# Mutating a minibinder against a Cytobacillus HIT domain-containing protein

A lone tryptophan, grouped with phenylalanines, distinguished the binding site on the target, a HIT domain-containing protein from Cytobacillus. All structures and effects on binding described here were computed predictions, not measurements.

Target sequence: MNSCAICEKQFTHKREVIYSNDRWMLVAVESRTALGYLHLETKRHIEHWHDLNEAEQHDFFHIVKVVEIALKEVIGSERLYMTSMNELVRHLHFHLIPRLKGSAKRGLPFISEVIGGAPSVSLKEMDWVKGLKTHFVQV

Starting binder sequence: GRFRLIARGDSDDDFGAAMRRAVAALYDAFARAYGNDDVDNVEFVIFDFDDDDYYMLIIYYNRRTNDFRYYLYRYDDDN

Co-folded model of the target and the binder:
Amino acid sequence: MNSCAICEKQFTHKREVIYSNDRWMLVAVESRTALGYLHLETKRHIEHWHDLNEAEQHDFFHIVKVVEIALKEVIGSERLYMTSMNELVRHLHFHLIPRLKGSAKRGLPFISEVIGGAPSVSLKEMDWVKGLKTHFVQV
Amino acid sequence: GRFRLIARGDSDDDFGAAMRRAVAALYDAFARAYGNDDVDNVEFVIFDFDDDDYYMLIIYYNRRTNDFRYYLYRYDDDN
Repeated sequence: MNSCAICEKQFTHKREVIYSNDRWMLVAVESRTALGYLHLETKRHIEHWHDLNEAEQHDFFHIVKVVEIALKEVIGSERLYMTSMNELVRHLHFHLIPRLKGSAKRGLPFISEVIGGAPSVSLKEMDWVKGLKTHFVQV
Repeated sequence: GRFRLIARGDSDDDFGAAMRRAVAALYDAFARAYGNDDVDNVEFVIFDFDDDDYYMLIIYYNRRTNDFRYYLYRYDDDN
């Protein structure tokens, strides 16, 4: 069985998990400085969007709706972008990237700027993570 | 509700040409952040969510041949 970095990280339980169910895991991205930056990962080891089954697609929409609302309330975001690029890590996952008011960029240029930012911060200043977790208690 | 295809194309149209340039930059950002394996074929799935306006853009990009295809979907929340 080939190793997968995401499967291994999900098994070890060392990351800041905001929400998890049978099909998806939502985690805070410790290595990035952008406020509200999250990963949404499939639990099943699949590589492509078209590999999702109906239950996974249904859950995806509901989770993202909760995240969008929670981010607006907790950090004042105006928009949520999500992006996946396969072939570098062959386990389907999304980078969730909220855009705050006053950003000079939008869309793909903004997404690229955030993803390309230098990893530099710990989760010590992660009060927004606690706020997000509270929104998932009612789910 | 479901995502419905509302547009598709390649880099011959103005939107596709702009998207190819933008995703080339996005690939470079990913490669810098997560490692550069120099892969030929890349699939991007990109969502843009704002209240009731949900869009999904699926992009297939062959970095060796410059072949580029995009598929733009809009979420149709009709019950």

The 79-residue minibinder paired its second strand with a target strand and laid its first helix alongside. Each mutant of the binder was made from, and compared with, the best design so far, called the parent.

## 1. Positions 31, 33, 37 and 54

The first mutant had glycine in place of Ala31, tyrosine in place of Ala33, arginine in place of Asp37 and glutamine in place of Tyr54. Ala31 and Asp37 had grazed target Leu88, Ala33 had grazed target Arg32 and Ile115, and Tyr54 had hydrogen-bonded to target Glu68.

With these mutations, the binder was predicted to grip more tightly, and it became the parent. Tyr33 lay against target Arg32, His95 and Ile115 and hydrogen-bonded to His39, while the other new residues made no lasting contact. The ring probably filled space that alanine could not reach, although its contribution was not isolated.

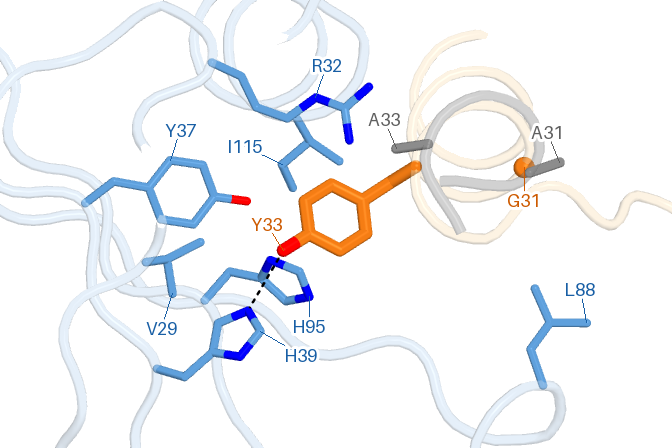
Tyrosine in place of Ala33 and glycine in place of Ala31 near target His39, Leu88 and His95, with old side chains gray, new ones orange and target residues blue. Dashes in these pictures mark polar contacts in a single prediction; the text goes by what most predictions agree on, which may be fewer bonds.

## 2. Position 42

Lysine in place of Val42 changed a strand residue that rested on target Met85 and Glu87. The prediction put this mutant behind the parent. Lysine kept both contacts but formed no salt bridge with the glutamate, and binder Phe47 and Phe49 lost touch with target Phe61. Valine, which favors strands, may have held this segment in better shape.

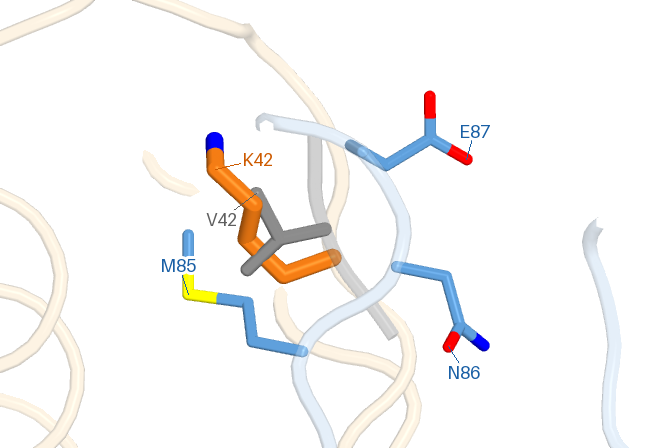
Lysine in place of Val42, beside target Met85, Asn86 and Glu87.

## 3. Position 45

Threonine in place of Val45 altered a strand residue that touched target Phe94 and hydrogen-bonded through its backbone to Thr83 and Ser84. Predicted affinity came out about even, and the parent was kept. The backbone bonds survived, while the Phe94 contact did not. Threonine's valine-like branching probably preserved the strand pairing.

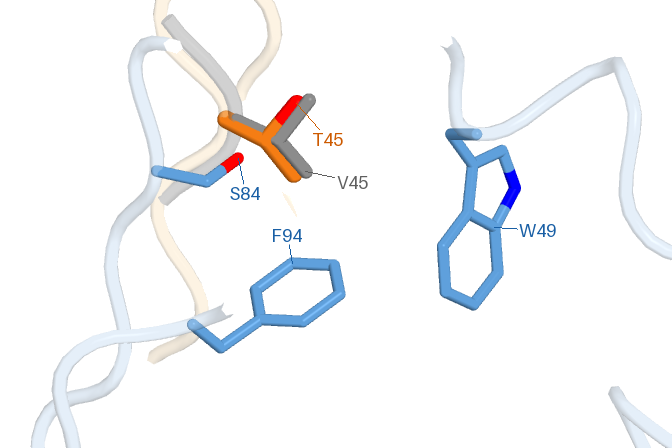
Threonine in place of Val45, with target Trp49, Ser84 and Phe94.

## 4. Positions 34 and 45

This mutant combined serine in place of Tyr34 with tyrosine in place of Val45. From the helix, Tyr34 had touched target Leu88 and Val89 and hydrogen-bonded to His93 and His95; Val45 had met target Phe94.

Modelled affinity fell. Ser34 made no stable contact, while Tyr45 kept the backbone bonds and leaned on target Trp49 and Ser84 instead of Phe94. Losing the histidine bonds was a plausible cause, but this mutant alone could not separate the two mutations.

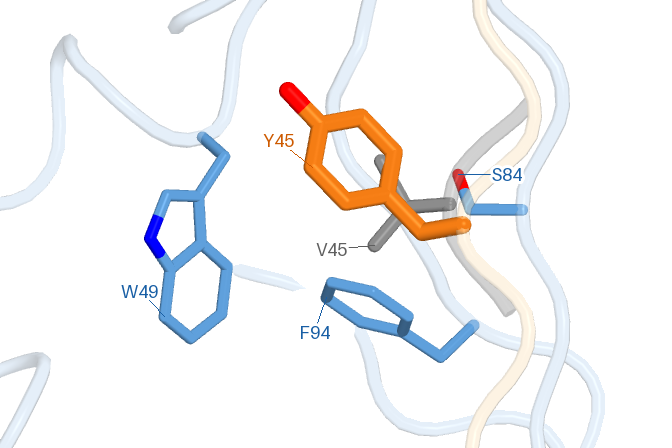
Tyrosine in place of Val45, with target Trp49, Ser84 and Phe94.

## 5. Position 48

Threonine in place of Asp48 removed a strand side chain that formed a salt bridge with target Arg79 and touched Tyr81. The mutant was expected to bind about as well as the parent and was not carried forward. Threonine rested against both target residues, suggesting that packing could stand in for this salt bridge.

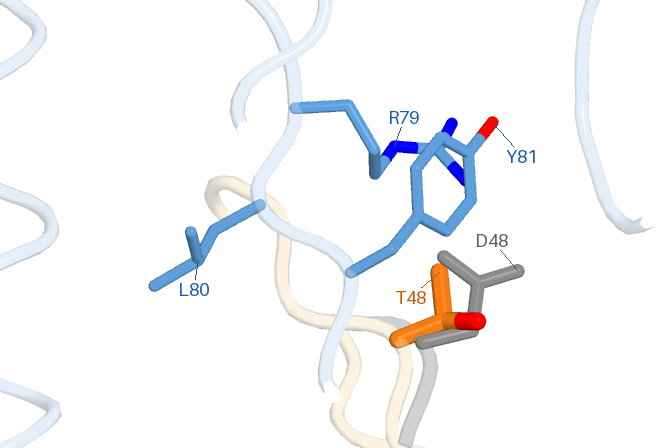
Threonine in place of Asp48, beside target Arg79, Leu80 and Tyr81.

## 6. Positions 34 and 47

Aspartate in place of Tyr34, the partner of target His93 and His95, accompanied tyrosine in place of Phe47, which had nestled among target Trp49, Phe60, Phe61, Met82 and Phe94.

The computed grip was far looser. No reliable binding arrangement emerged, so new contacts could not be read. Burying a hydroxyl in a hydrophobic pocket may have been costly, as may removing the ring at position 34.

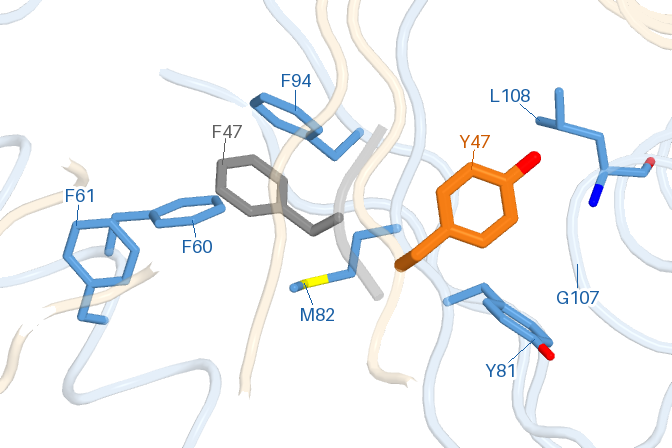
Tyrosine in place of Phe47, overlaid on the parent's pose near target Phe60, Met82 and Phe94.

## 7. Positions 30 and 44

This mutant carried asparagine in place of Phe30 and valine in place of Phe44. The helix residue Phe30 had covered target Thr83, Ser84, Met85, His95 and Ile115, while Phe44 met the same methionine from the strand.

It came out far behind the parent in the prediction and could not be placed with confidence. Both mutations removed aromatic rings around target Met85, and either could have undermined the packing there.

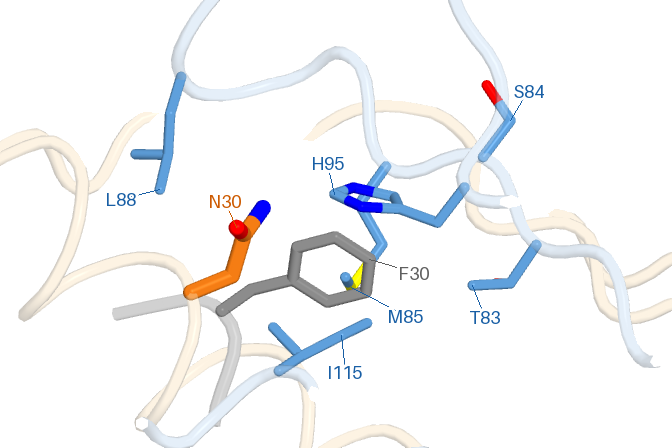
Asparagine in place of Phe30, with target Thr83, Met85, His95 and Ile115.

## 8. Positions 33 and 45

Aspartate in place of Tyr33 was paired with lysine in place of Val45. The tyrosine had bonded to target His39 and touched Arg32, His95 and Ile115; the valine had touched target Phe94.

Predicted affinity came out far lower, with no dependable pose. Each mutation put a charge where an uncharged side chain had packed, and stripping water from those charges was probably unfavorable.

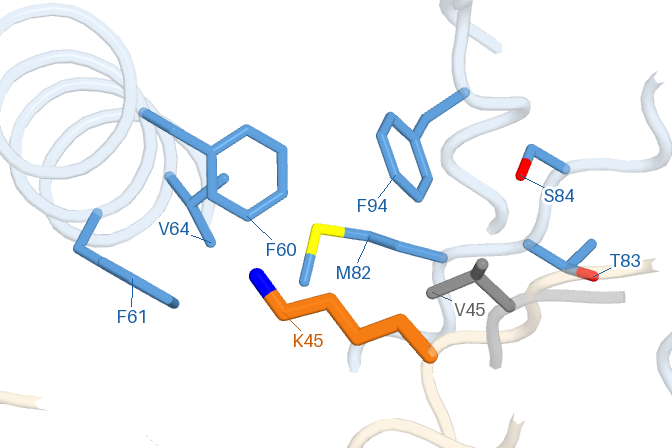
Lysine in place of Val45, overlaid on the parent's pose near target Phe60, Met82 and Phe94.

## 9. Position 27

Isoleucine in place of Tyr27 shortened a helix side chain that lay against target Met85. Computed affinity dropped. Isoleucine only brushed the methionine, and binder Phe30 lost contact with target Ser84, although binder Leu26 gained contact with target Ser112. The longer reach of the ring apparently helped to enclose Met85.

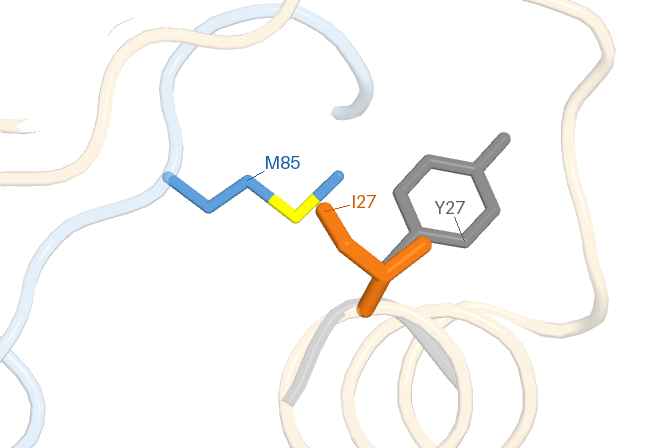
Isoleucine in place of Tyr27, beside target Met85.

## 10. Positions 13, 16, 33 and 37

The mutations were glycine in place of Asp13, serine in place of Gly16, glutamate in place of Tyr33 and aspartate in place of Arg37. Only Tyr33 had engaged the target steadily, at Arg32, His39, His95 and Ile115.

The mutant was predicted to bind far worse. Glu33 formed a salt bridge with target Arg32 but lost the ring's packing and hydrogen bond; the other positions still made no steady contact. The charge pair seemed a poor substitute for tyrosine, though the accompanying mutations may have contributed.

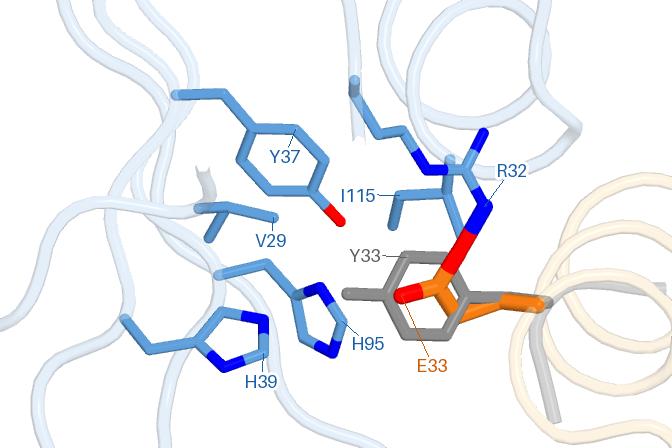
Glutamate in place of Tyr33, with target Arg32, His39, His95 and Ile115.

## 11. Positions 26, 44, 48 and 49

This mutant had serine in place of Leu26, serine in place of Phe44, glutamate in place of Asp48 and valine in place of Phe49. Leu26 had bonded through its backbone to target Ser112, Phe44 had touched target Met85, and Asp48 had paired with target Arg79. Phe49 had covered target Phe61, Val64 and Met82.

The modelled grip loosened greatly, and the binder's position became uncertain. Loss of the two rings was the likeliest cause, since position 48 had already tolerated a change.

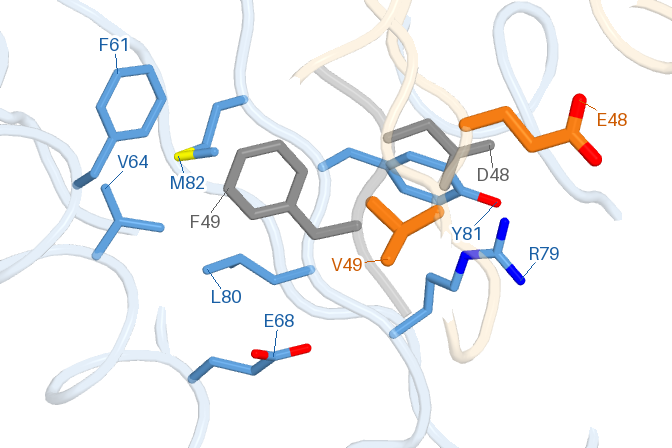
Valine in place of Phe49 and glutamate in place of Asp48, overlaid on the parent's pose near target Val64, Arg79 and Met82.

## 12. Position 34

Serine in place of Tyr34 was now tested alone, removing the ring that touched target Leu88 and Val89 and bonded to His93 and His95. The mutant was predicted to trail the parent. Serine retained only the Leu88 contact, its hydroxyl presumably unable to reach the histidines. This mutation could therefore have accounted for the decline in mutant 4.

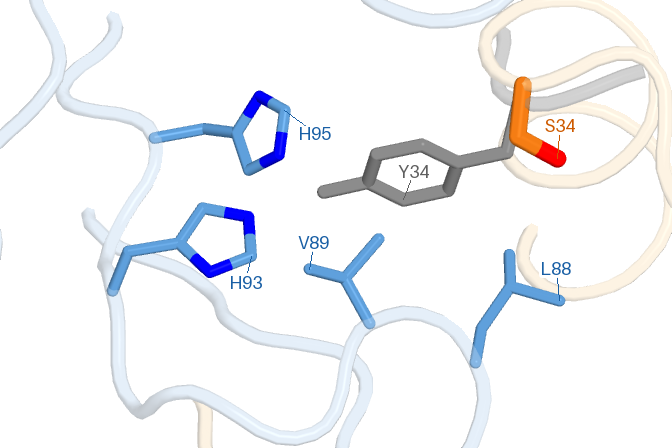
Serine in place of Tyr34, with target Leu88, Val89, His93 and His95.

## 13. Positions 30, 43, 47 and 48

Leucine in place of Phe30 came with valine in place of Glu43, valine in place of Phe47 and lysine in place of Asp48. The phenylalanines had occupied the patches around target Met85 and Phe94, respectively. Glu43 had hydrogen-bonded to target Asn86, and Asp48 had paired with target Arg79.

Computed affinity came out far behind the parent's, without a trustworthy complex. Smaller side chains may have left both patches underfilled, and lysine may have repelled the target arginine.

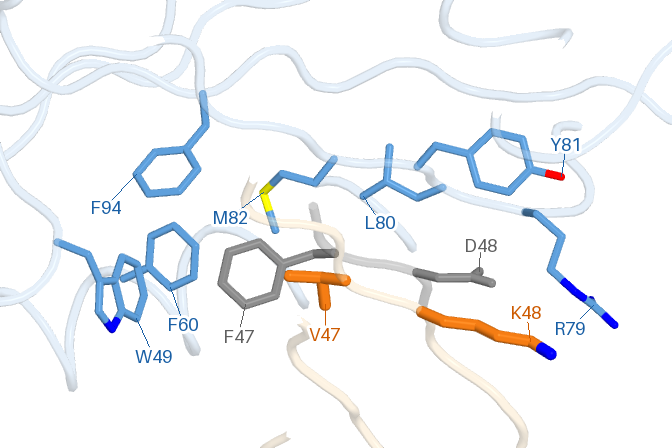
Valine in place of Phe47 and lysine in place of Asp48, with target Trp49, Arg79, Met82 and Phe94.

## 14. Positions 30, 32, 43 and 49

The binder received arginine in place of Phe30, serine in place of Arg32, lysine in place of Glu43 and isoleucine in place of Phe49. The old residues' target partners had included Met85, Gly116, Asn86 and Val64, respectively.

Predicted affinity fell steeply, leaving no credible pose to inspect. A charge in the largely nonpolar seat of Phe30 was a likely liability, but the four effects could not be separated.

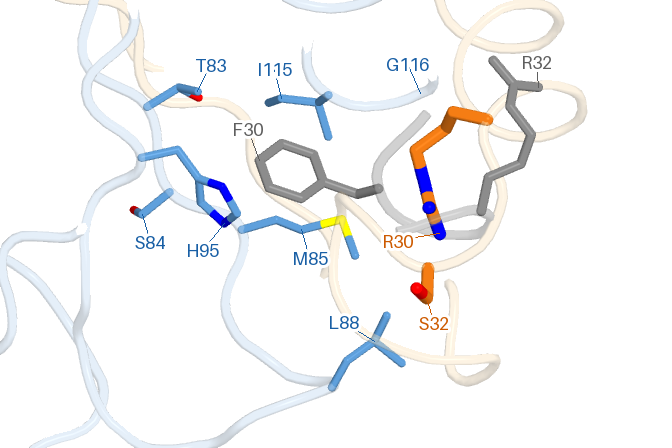
Arginine in place of Phe30 and serine in place of Arg32, overlaid on the parent's pose near target Met85, Ile115 and Gly116.

## 15. Position 22

Isoleucine in place of Ala22 enlarged a helix residue that sat against target Leu108. The mutant was expected to bind far worse. Its placement was too uncertain for contacts to explain the result. Isoleucine branches next to the backbone and may have fitted poorly where the helix closely approached the target.

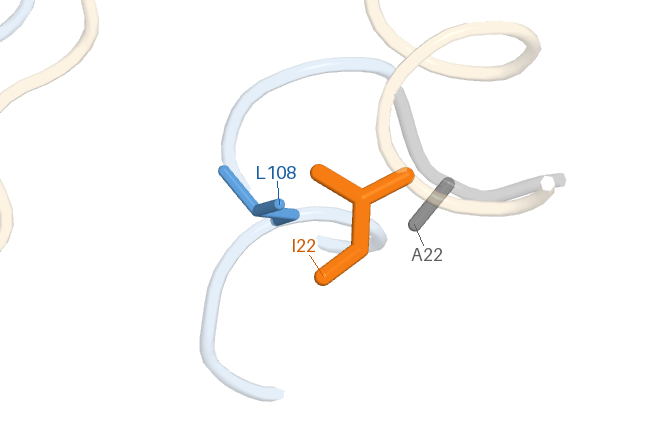
Isoleucine in place of Ala22, overlaid on the parent's pose beside target Leu108.

## 16. Position 31

Alanine in place of Gly31 restored the starting residue at a helix position with no lasting target contact. The binder was predicted to grip more tightly and became the parent.

Alanine made no steady contact either. Binder Glu43 exchanged its bonds to target Asn86 for a backbone bond to Glu87, but mutant 3 had done so without benefit. The contacts thus did not explain the gain; alanine may have steadied the helix.

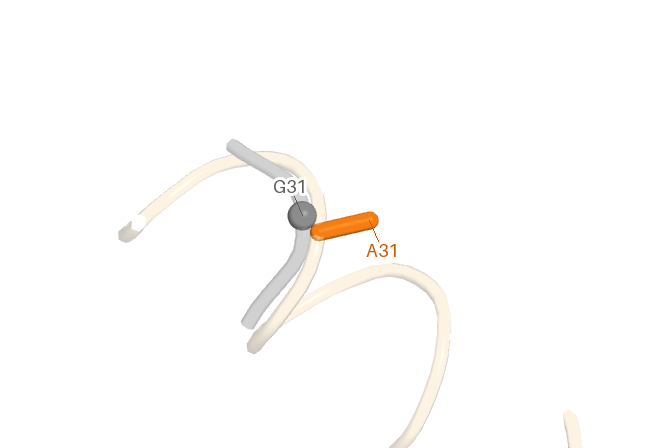
Alanine in place of Gly31, with no target residue near enough to be drawn.

## 17. Positions 22 and 45

This mutant had aspartate in place of Ala22, which had touched target Leu108, and isoleucine in place of Val45, which had touched target Phe94. It came out ahead in the prediction, and both mutations were carried forward.

Asp22 met target Leu108 and Pro109. Ile45 reached target Trp49 as well as Phe94 with its backbone bonds intact, and binder Tyr33 gained contact with target Val29. Isoleucine plausibly filled the aromatic patch better, though neither mutation was isolated. The tolerance of aspartate suggested that shape, more than size, had hindered mutant 15.

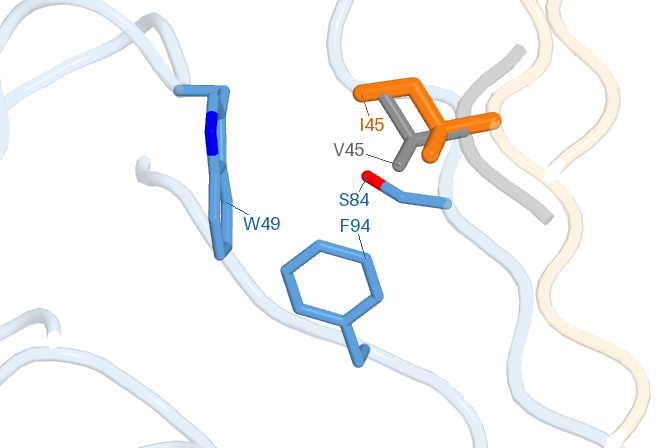
Isoleucine in place of Val45, with target Trp49, Ser84 and Phe94.

## 18. Positions 26, 30, 41 and 49

The mutations were phenylalanine in place of Leu26, tyrosine in place of Phe30, valine in place of Asn41 and serine in place of Phe49. Leu26 had bonded through its backbone to target Ser112, and Phe30 had covered the patch around target Met85. Asn41 had grazed target Glu87, and Phe49 had rested on target Val64 and Met82.

Predicted affinity came out behind the parent's. Phe26 reached target Thr83, Met85, Leu108 and Ile111, Tyr30 hydrogen-bonded to target Thr83, and Val41 remained peripheral. Ser49 kept its strand pairing and bonded to target Glu68 but gave up the hydrophobic contacts. That loss may have outweighed the gains, or the larger helix residues may have disturbed the fit.

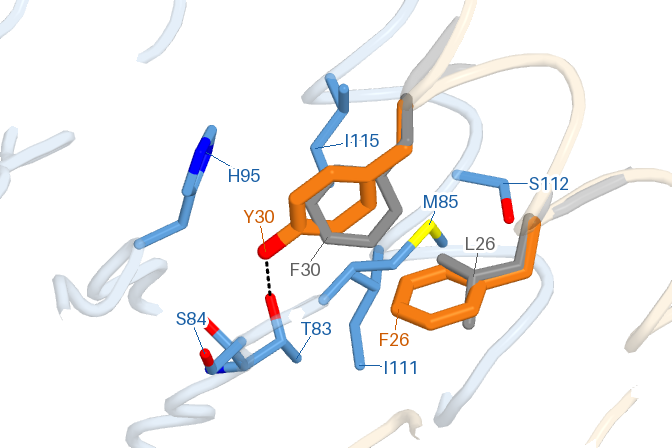
Tyrosine in place of Phe30 and phenylalanine in place of Leu26, with target Thr83, Met85, Ile111 and Ser112.

## The best design and what the predictions favored

Mutant 17 was the best design overall and was predicted to bind far better than the start. It carried aspartate in place of Ala22, tyrosine in place of Ala33, arginine in place of Asp37, isoleucine in place of Val45 and glutamine in place of Tyr54.

Final binder sequence: GRFRLIARGDSDDDFGAAMRRDVAALYDAFARYYGNRDVDNVEFIIFDFDDDDQYMLIIYYNRRTNDFRYYLYRYDDDN

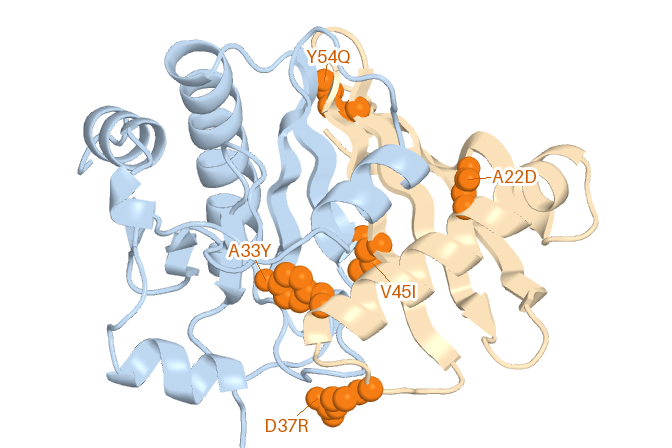
The final complex, with the target pale blue, the binder pale orange and side chains that differ from the start shown as orange spheres.

The predictions favored a binder strand paired with target Leu80, Met82 and Ser84 and bearing hydrophobic side chains: a branched residue at 45 toward target Trp49 and Phe94, and phenylalanines at 47 and 49 around target Met82. Valine was preferred to lysine at 42, whereas the salt bridge at 48 was dispensable.

On the binder helix, they favored aromatic residues. Tyr27 and Phe30 joined the strand's Phe44 around target Met85, while Tyr33 and Tyr34 combined packing with hydrogen bonds to the target histidines. Single mutations supported the tyrosines at 27 and 34; evidence for the other rings came from combined changes.

The predictions argued against isoleucine at 22, glycine at 31, and exchanging interface rings for small or charged side chains, even where a new salt bridge or hydrogen bond formed.